Antibody substitutions at an interface with Maturase K

Target, Maturase K from Bacillaceae: MSLQELSRFDVLQSQFKVDDLGIPPEKQKILDRLFHFLYEYTDLLYLSFIREEVLVQYLQYHAKNHFRILSFSEVVKDLKFFIWFLKNKKEINCVIDLDFSLLHINLWKEL

Starting antibody Fv, numbered sequentially along each chain: VH: QVQLVQSGAEVKKPGASVKVSCKAFGYTFTDHGIHWVRQAPGQGLEWVGWINPRSGFTNYAQKFQGRVTMTRDTSISTAYMELSRLRSDDTAVYYCARRGLEGPALAIWGQGTMVTVSS VL: DIQMTQSPSSVSASVGDRVTIACRASESVRSILNWYQQRPGKAPQLLIYAASNLQSGVPSRFSGSGSGTDFTLTINSLQPEDFATYYCQQSQREPWTFGGGTKLEIK

Computed backbone of the complex, before any changes:
């Protein structure tokens, strides 16, 4: 027997559920933004396979947003929290450390 | 059953363009990326790029940037790959493929479309 | 780009033999390394995903191992239907890249 193929939405979303204590509403909003970005702009199914390039793509995505709903500093906060979440809640320590140096600021300005 | 069915073989002259289609069956087309992989006669496999059918987002291997365009029509569950300014070394079988549910690998493949570029 | 090197490029073996195919990445791909079988005139078929996980429907005589840069596909008790070309492929970084292939010929 084969069950109906689980949707990618459900599989990916389930990995963002932290039903235990201590994720404040503002941090949950960060996870929601990252979930929707990963769902819409990557082919990722499991967070354990996430790559550093995807995190740079998140920065580029927000830089290109016509209305720029998030500032650069807010996007950096999103990414720093997400990296913490991957390491501490998902035990994913496979992401190359992002350098939010002048080079990344220049990527933001170019876009 | 989950299946990808591609358009038929193409013969083109150098400088022309080709557009290969890939129709999806048996799943929600917008839920999974479509990847394109080519294989020249007697050679190995080469990743061309991919498209997210929901958003239309694409990423291409650098060697194809500027010559490849990937699109889709969600109303008929079909992805397309167009390669322009064809050269003889673009002669290959072009596959579309989809990721499996278990991991990052390409578990579902179309049958392939032979594109021959000759004078 | 991450270069994938397979060895050997071809191997001849008999039904029942144990065959080992190696794949080396130019930089770490962690365990995000996949193996495919391609029979003549057919599309590739997934055998192993993420280094060691057997794809559904693939016989248990196939196994994969390795992490980082060095990976191995092993076929125990080779069968006539295993005559094919085998490719490794990394999904760690785009562009995704494949090894050059190993053609398995049955004596």
């Amino acid at each position: 027997m084969s069950l109906q193929e689980l949707s990618r939405f459900d599989v990916l979303q389930s990995q963002f559920k932290v039903d235990d204590l201590g994720i404040p509403p503002e941090k949950q909003k960060i996870l929601d933004r990252l979930f929707h970005f990963l769902y819409e702009y990557t082919d990722l199914l499991y967070l354990s396979f996430i790559r550093e390039e995807v995190l740079v793509q998140y920065l580029q995505y927000h830089a290109k947003n016509h209305f720029r709903i998030l500032s650069f500093s807010e996007v950096v906060k999103d990414l720093k929290f997400f990296i913490w979440f991957l390491k501490n809640k998902k035990e994913i320590n496979c992401v190359i450390d992002l350098d939010f140096s002048l080079l990344h600021i220049n990527l933001w300005k170019e876009l | 059953q989950v299946q990808l069915v591609q358009s038929g073989a193409e013969v083109k002259k150098p400088g022309a363009s080709v557009k290969v289609s890939c129709k999806a069956f048996g799943y929600t087309f917008t839920d999974h990326g479509i990847h394109w992989v080519r294989q020249a006669p007697g050679q190995g496999l080469e990743w061309v790029g991919w498209i997210n059918p929901r958003s239309g987002f694409t990423n291409y291997a650098q060697k194809f940037q500027g010559r490849v365009t990937m699109t889709r029509d969600t109303s008929i569950s079909t992805a397309y790959m167009e390669l322009s300014r064809l050269r003889s070394d673009d002669t290959a079988v072009y596959y579309c493929a989809r990721r499996g549910l278990e991991g990052p690998a390409l578990a579902i493949w179309g049958q392939g479309t032979m594109v021959t570029v000759s004078s | 780009d991450i270069q994938m090197t397979q060895s050997p490029s071809s191997v001849s073996a008999s039904v029942g033999d144990r065959v080992t195919i190696a794949c080396r990445a130019s930089e770490s791909v962690r365990s995000i390394l996949n193996w495919y079988q391609q029979r003549p005139g057919k599309a590739p078929q997934l055998l192993i995903y993420a280094a060691s996980n057997l794809q559904s429907g693939v016989p248990s005589r196939f196994s994969g191992s390795g992490s980082g840069t060095d990976f191995t596909l092993t076929i125990n008790s080779l069968q006539p239907e295993d005559f094919a070309t085998y490719y490794c492929q990394q999904s760690q970084r785009e562009p995704w890249t494949f090894g050059g292939g190993t053609k398995l010929e049955i004596k």

All structures and binding effects here are computed rather than measured, so they may be mistaken.

Step 1. Problem: What does VH Gly103Tyr do to the starting design? Solution: The calculation disfavors it. Gly103, in CDR-H3, only grazes target Phe49, and the tyrosine variant cannot be placed reliably. The loop may need glycine's flexibility or small size. The start remains the parent sequence.

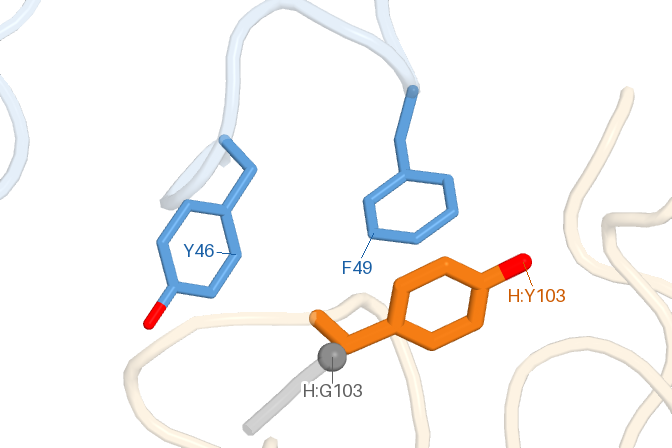
VH Gly103Tyr overlaid on the earlier pose, with the old residue gray, the new one orange, and target Tyr46 and Phe49 blue. Throughout, dashed lines are the polar contacts of just the one model drawn; some don't hold up in repeat predictions, and the text doesn't count them.

Step 2. Problem: How does VL Ser91Phe fare in CDR-L3? Solution: It scores far above the parent sequence and is carried forward. Both residues merely brush target Arg51, so direct contact does not explain the gain. The benefit may be indirect: VL Trp96 now packs against target Arg51, and VH Arg99 no longer lies near the like charge of target Arg8, although VL Arg93 loses contact with target Glu53.

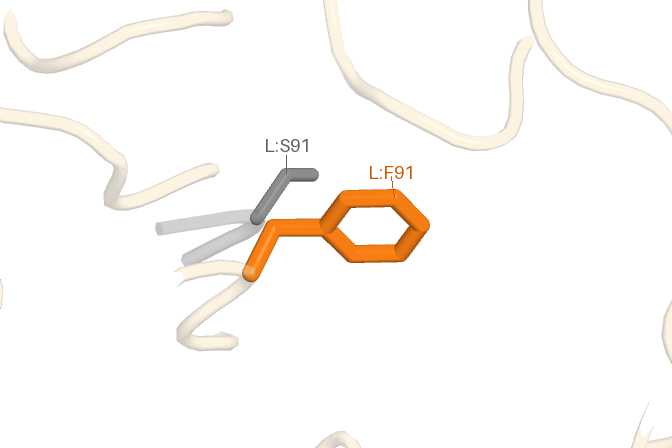
A close view of VL Ser91Phe.

Step 3. Problem: What follows from VH Leu101Asp + VL Gln92Tyr? Solution: The pair is strongly disfavored. VH Asp101 keeps the backbone hydrogen bond to target Tyr46 but loses leucine's packing against target Leu45. VL Tyr92 keeps its backbone bond to target Arg51 and adds packing there. Lost hydrophobic contact may be the cost, along with VH Arg99 again approaching target Arg8.

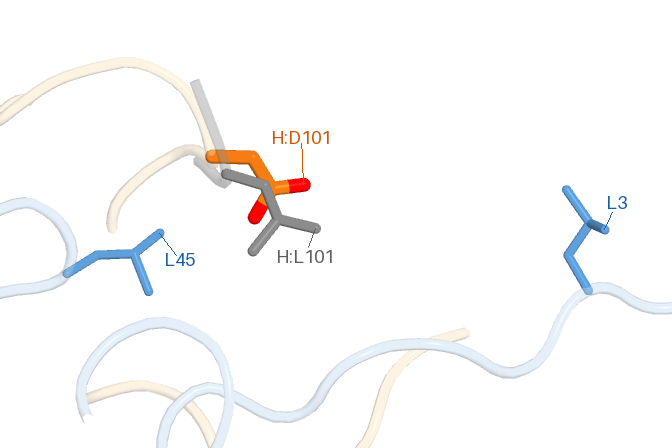
VH Leu101Asp with target Leu3 and Leu45.

Step 4. Problem: Where does VH Asp31Lys + VH Arg54Tyr rank? Solution: It scores far below the parent sequence. Asp31 lies against target Ser7 and Arg8, and VH Arg54 against target Tyr39. The variant has no dependable pose. Lysine could repel target Arg8, but neither substitution is tested alone.

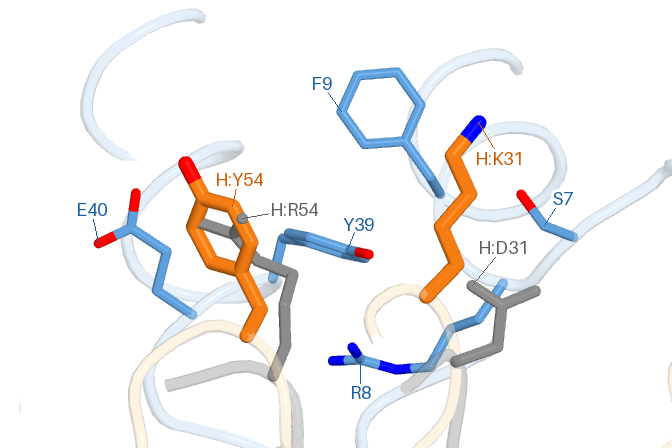
VH Asp31Lys + VH Arg54Tyr with target Ser7, Arg8, Phe9, Tyr39 and Glu40.

Step 5. Problem: How does VH Phe57Leu + VL Glu94Met compare? Solution: The calculation strongly disfavors it. In the parent sequence, VH Phe57 rests on target Tyr41, while VL Glu94 makes a backbone hydrogen bond to target Glu53 despite their like charges. The new contacts are uncertain, but losing aromatic packing may outweigh any relief of repulsion.

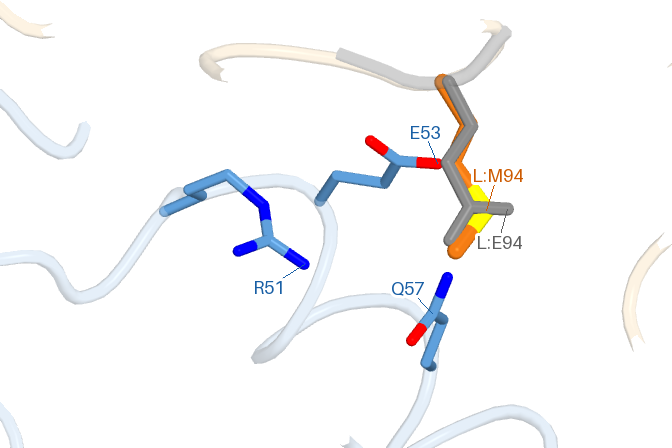
VL Glu94Met with target Arg51, Glu53 and Gln57.

Step 6. Problem: What is the effect of VH Phe57Val + VL Arg30Met? Solution: This variant scores below the parent sequence. Valine still reaches target Tyr41, but VH Trp50 no longer does, and VH Asn52 loses its bond to the backbone of target Tyr39. VL Met30 makes no lasting contact, whereas arginine bonds to the backbone of target Ile50. Losses on either chain could be responsible.

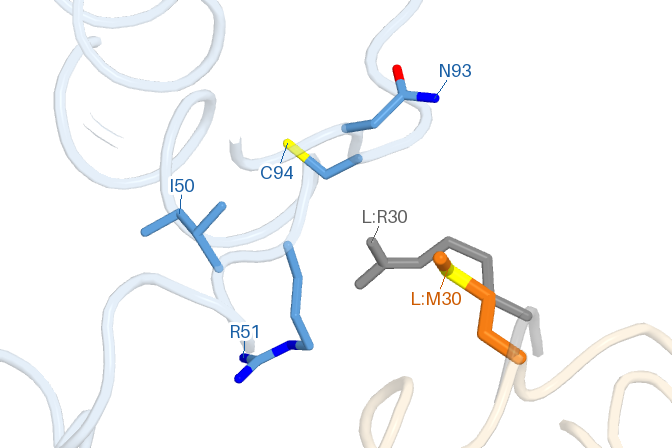
VL Arg30Met with target Ile50, Arg51, Asn93 and Cys94.

Step 7. Problem: What happens with VH Pro104Glu + VL Glu94Tyr? Solution: Favored by the calculation, this variant becomes the parent sequence. VH Pro104 packs only against target Phe49; glutamate also contacts target Leu44 and Leu45 and hydrogen bonds to the backbone of Leu45 and Tyr46. A carboxylate suits a loop's exposed backbone NH groups. VL Tyr94 keeps the backbone bond to target Glu53 and replaces a like-charge approach with packing. Either change could supply the gain.

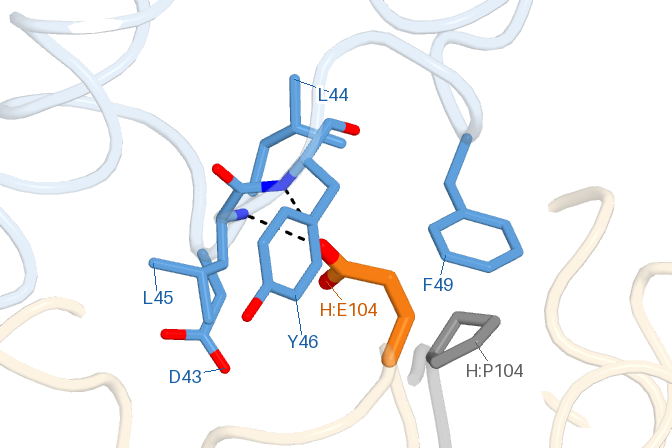
VH Pro104Glu with target Asp43, Leu44, Leu45, Tyr46 and Phe49.

Step 8. Problem: How does VH Ser55Arg + VH Gly103Glu fare? Solution: It scores far below the parent sequence. Ser55 bonds to the backbone of target Glu40 and sits against Glu40 and Tyr41, while VH Gly103 skims target Tyr46 and Phe49. Longer side chains may crowd these sites, though no reliable pose is available to show it.

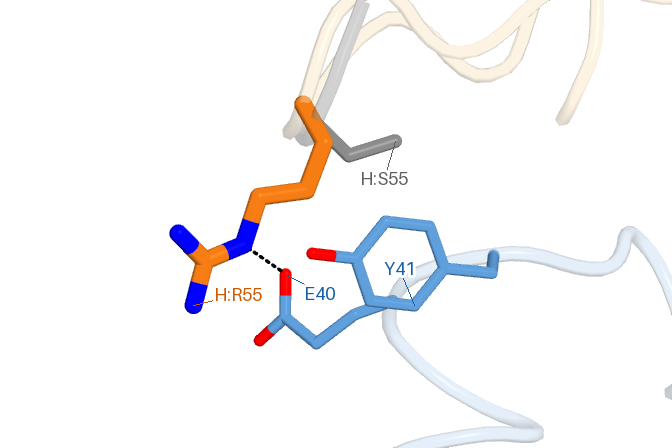
VH Ser55Arg with target Glu40 and Tyr41.

Step 9. Problem: What does VH His32Asp do in CDR-H1? Solution: It is disfavored by the calculation. Both residues pack against target Arg8, but aspartate brings negative charge near target Asp43. VH Arg99 trades its contacts with target Asp43 for a salt bridge to target Glu5, and VH Leu101 loses its backbone bond to target Tyr46. Repulsion plausibly unsettles this network.

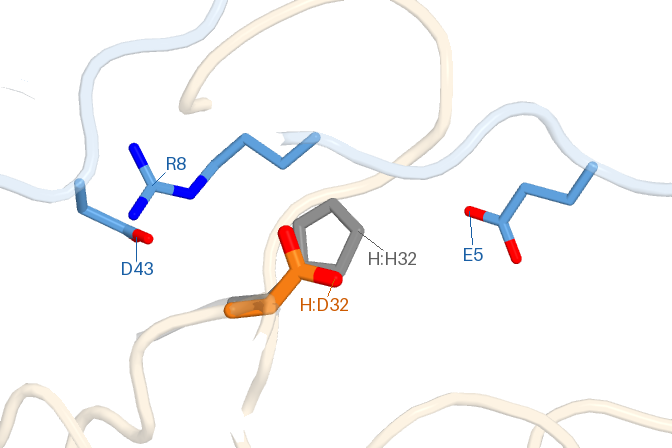
VH His32Asp with target Glu5, Arg8 and Asp43.

Step 10. Problem: Where does VH Gly33Leu + VH Arg54Phe rank? Solution: The pair scores below the parent sequence. Leucine packs against target Arg8 and Asp43 but lacks glycine's backbone hydrogen bond to Asp43, and nearby CDR-H1 contacts rearrange. Phenylalanine keeps contact with target Tyr39 and adds Glu40. The extra packing may not repay the lost bond.

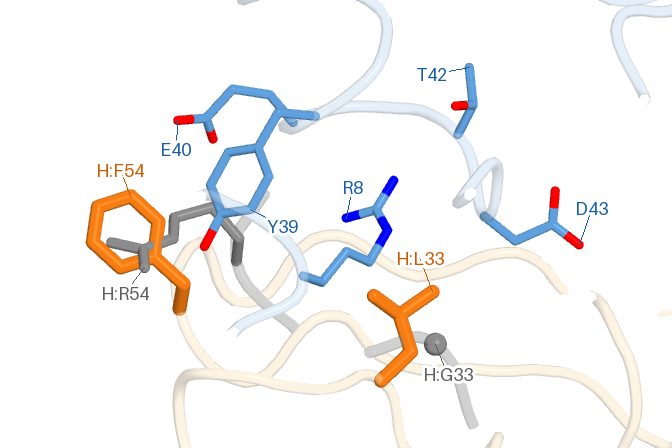
VH Gly33Leu + VH Arg54Phe with target Arg8, Tyr39, Glu40, Thr42 and Asp43.

Step 11. Problem: What follows from VH Arg99Met + VH Glu104Met? Solution: The calculation strongly disfavors the combination. Arg99 lies against target Asp43 and Leu45 and bonds to the Asp43 backbone; its replacement holds no stable contact. VH Met104 keeps only target Phe49, losing the bonds to the target's Leu45 and Tyr46 backbone. Methionine offers length without comparable polar groups, which probably matters along this loop.

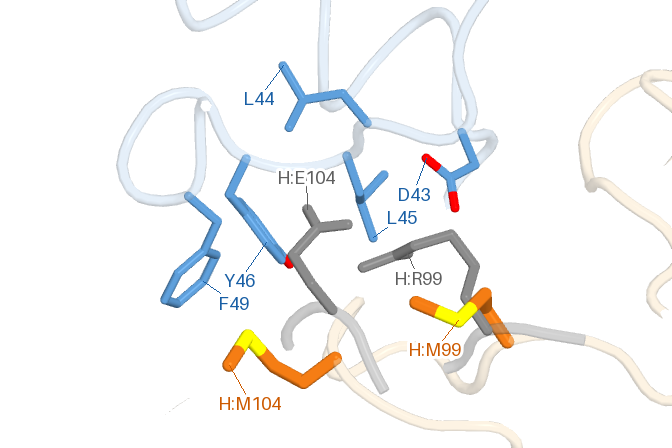
VH Arg99Met + VH Glu104Met with target Asp43, Leu44, Leu45, Tyr46 and Phe49.

Step 12. Problem: How does VH Leu101Asp + VH Glu104Ser compare? Solution: It scores far below the parent sequence. Leu101 here contacts target Glu5 and Leu6, so aspartate could meet repulsion. Serine may be too short to reproduce glutamate's bonds to target Leu45 and Tyr46. Both ideas are tentative because the variant's placement is uncertain.

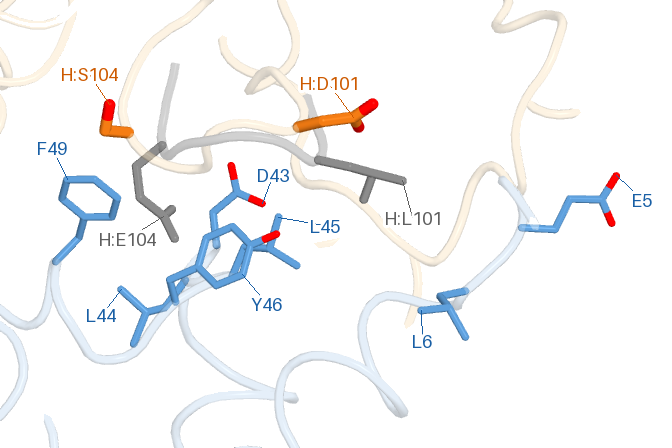
VH Leu101Asp + VH Glu104Ser with target residues including Glu5, Leu6, Leu45 and Tyr46.

Step 13. Problem: What is the effect of VL Ile32Phe + VL Tyr94Met? Solution: This variant scores above the parent sequence and replaces it. Ile32 touches target Arg51, whereas phenylalanine spans target Phe49 and Arg51. Methionine preserves tyrosine's packing and backbone bond with target Glu53. The added aromatic contact may outweigh the hydrogen bonds lost from VL Arg30 to target Ile50 and from VL Gln92 to target Arg51, although neither substitution is isolated.

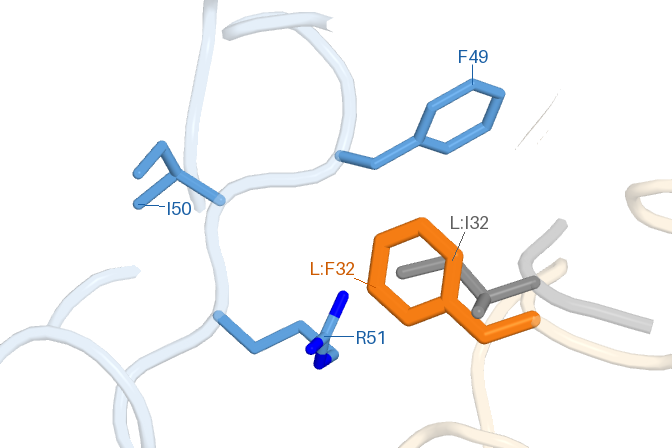
VL Ile32Phe with target Phe49, Ile50 and Arg51.

Step 14. Problem: What happens with VH Asp31Leu + VH His32Asp? Solution: Together they are strongly disfavored. Asp31 hydrogen bonds to target Tyr39 and the backbone of target Arg8 and Phe9, while VH His32 leans on that arginine. No trustworthy pose emerges. Leucine's side chain cannot make those bonds, and VH Asp32 may again repel target Asp43.

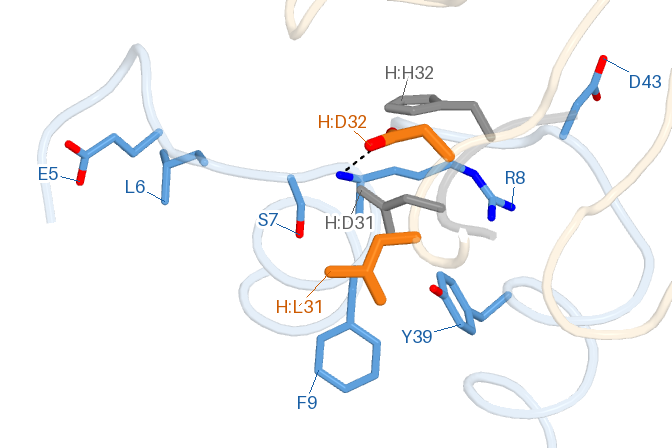
VH Asp31Leu + VH His32Asp with target residues including Arg8, Phe9, Tyr39 and Asp43.

Step 15. Problem: How does VH Arg99His fare? Solution: Histidine scores far below arginine. The variant's contacts cannot be assigned with confidence, but a shorter, mostly neutral side chain probably cannot match arginine's hold on target Asp43 and Leu45.

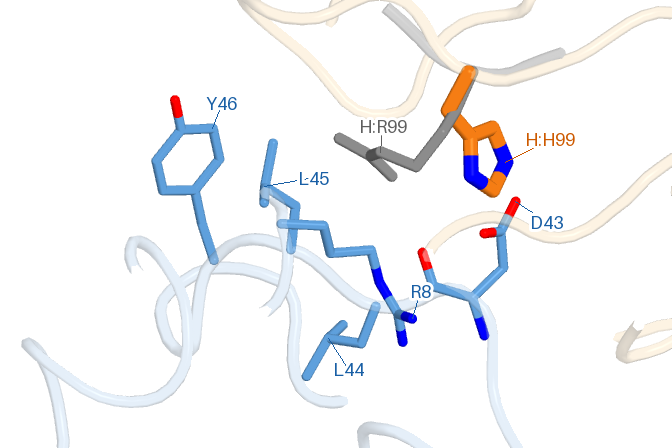
VH Arg99His overlaid on the earlier pose, with target Arg8, Asp43, Leu44, Leu45 and Tyr46.

Step 16. Problem: Where does VH Asp31Ser + VH Glu104Arg rank? Solution: The calculation strongly disfavors it, leaving the parent sequence unchanged. Both original carboxylates accept hydrogen bonds from the target backbone, at Arg8 and Phe9 and at Leu45 and Tyr46 respectively. The new pose is unresolved, but serine's shorter reach and arginine's role as a donor could disrupt these bonds.

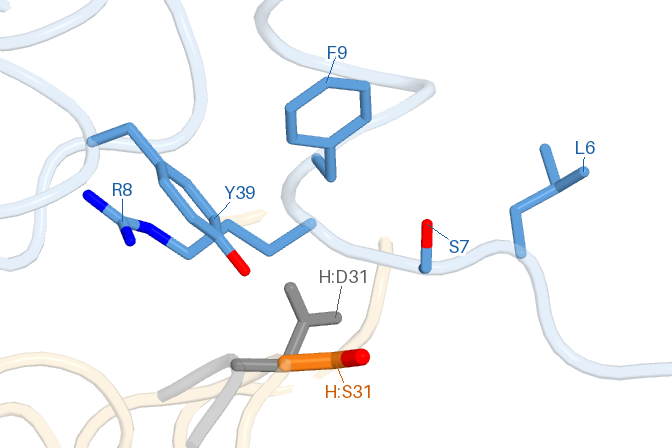
VH Asp31Ser with target Leu6, Ser7, Arg8, Phe9 and Tyr39.

The best design overall carries VH Pro104Glu + VL Ile32Phe + VL Ser91Phe + VL Glu94Met, accumulated in steps 2, 7 and 13. It scores far above the start, and its interface is predicted with confidence.

Final sequence: VH: QVQLVQSGAEVKKPGASVKVSCKAFGYTFTDHGIHWVRQAPGQGLEWVGWINPRSGFTNYAQKFQGRVTMTRDTSISTAYMELSRLRSDDTAVYYCARRGLEGEALAIWGQGTMVTVSS VL: DIQMTQSPSSVSASVGDRVTIACRASESVRSFLNWYQQRPGKAPQLLIYAASNLQSGVPSRFSGSGSGTDFTLTINSLQPEDFATYYCQQFQRMPWTFGGGTKLEIK

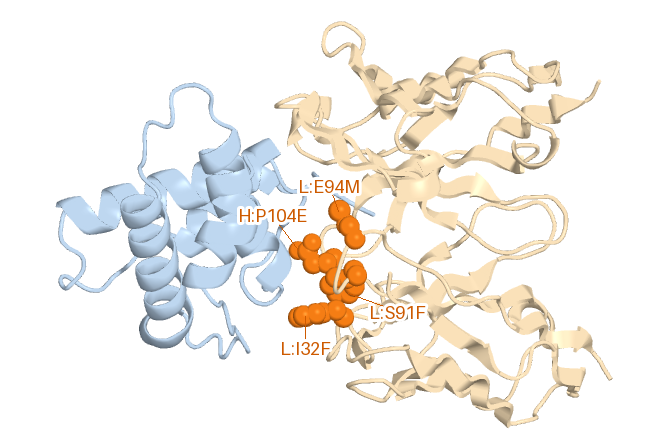
The whole final complex, with the target pale blue, the binder pale orange, and side chains that differ from the start as orange spheres.

The predictions favor a binder that hydrogen bonds extensively to the target's Tyr39 to Tyr46 stretch, especially its backbone. Long, charged side chains suit VH Arg99 and VH Glu104, supported by VH Gly33, His35, Asn52 and Ser55. VH Asp31 supplies a carboxylate to the backbone of target Arg8 and Phe9.

Around this polar core, they favor aromatic packing: VH Trp50 and Phe57 against target Tyr41, and VL Phe32 and Phe91 against target Phe49. Beside target Glu53, uncharged tyrosine and methionine both appear at VL 94 in favored pairs, though methionine also appears in a disfavored one.

The predictions argue against acidic residues at VH 32 and 101, larger residues at VH 33, 55 and 103, smaller aliphatic residues at VH 57, and replacing VH Asp31, Arg99 or Glu104. Only the cautions at VH 32, 99 and 103 are backed by single substitutions; the others are inferred from pairs.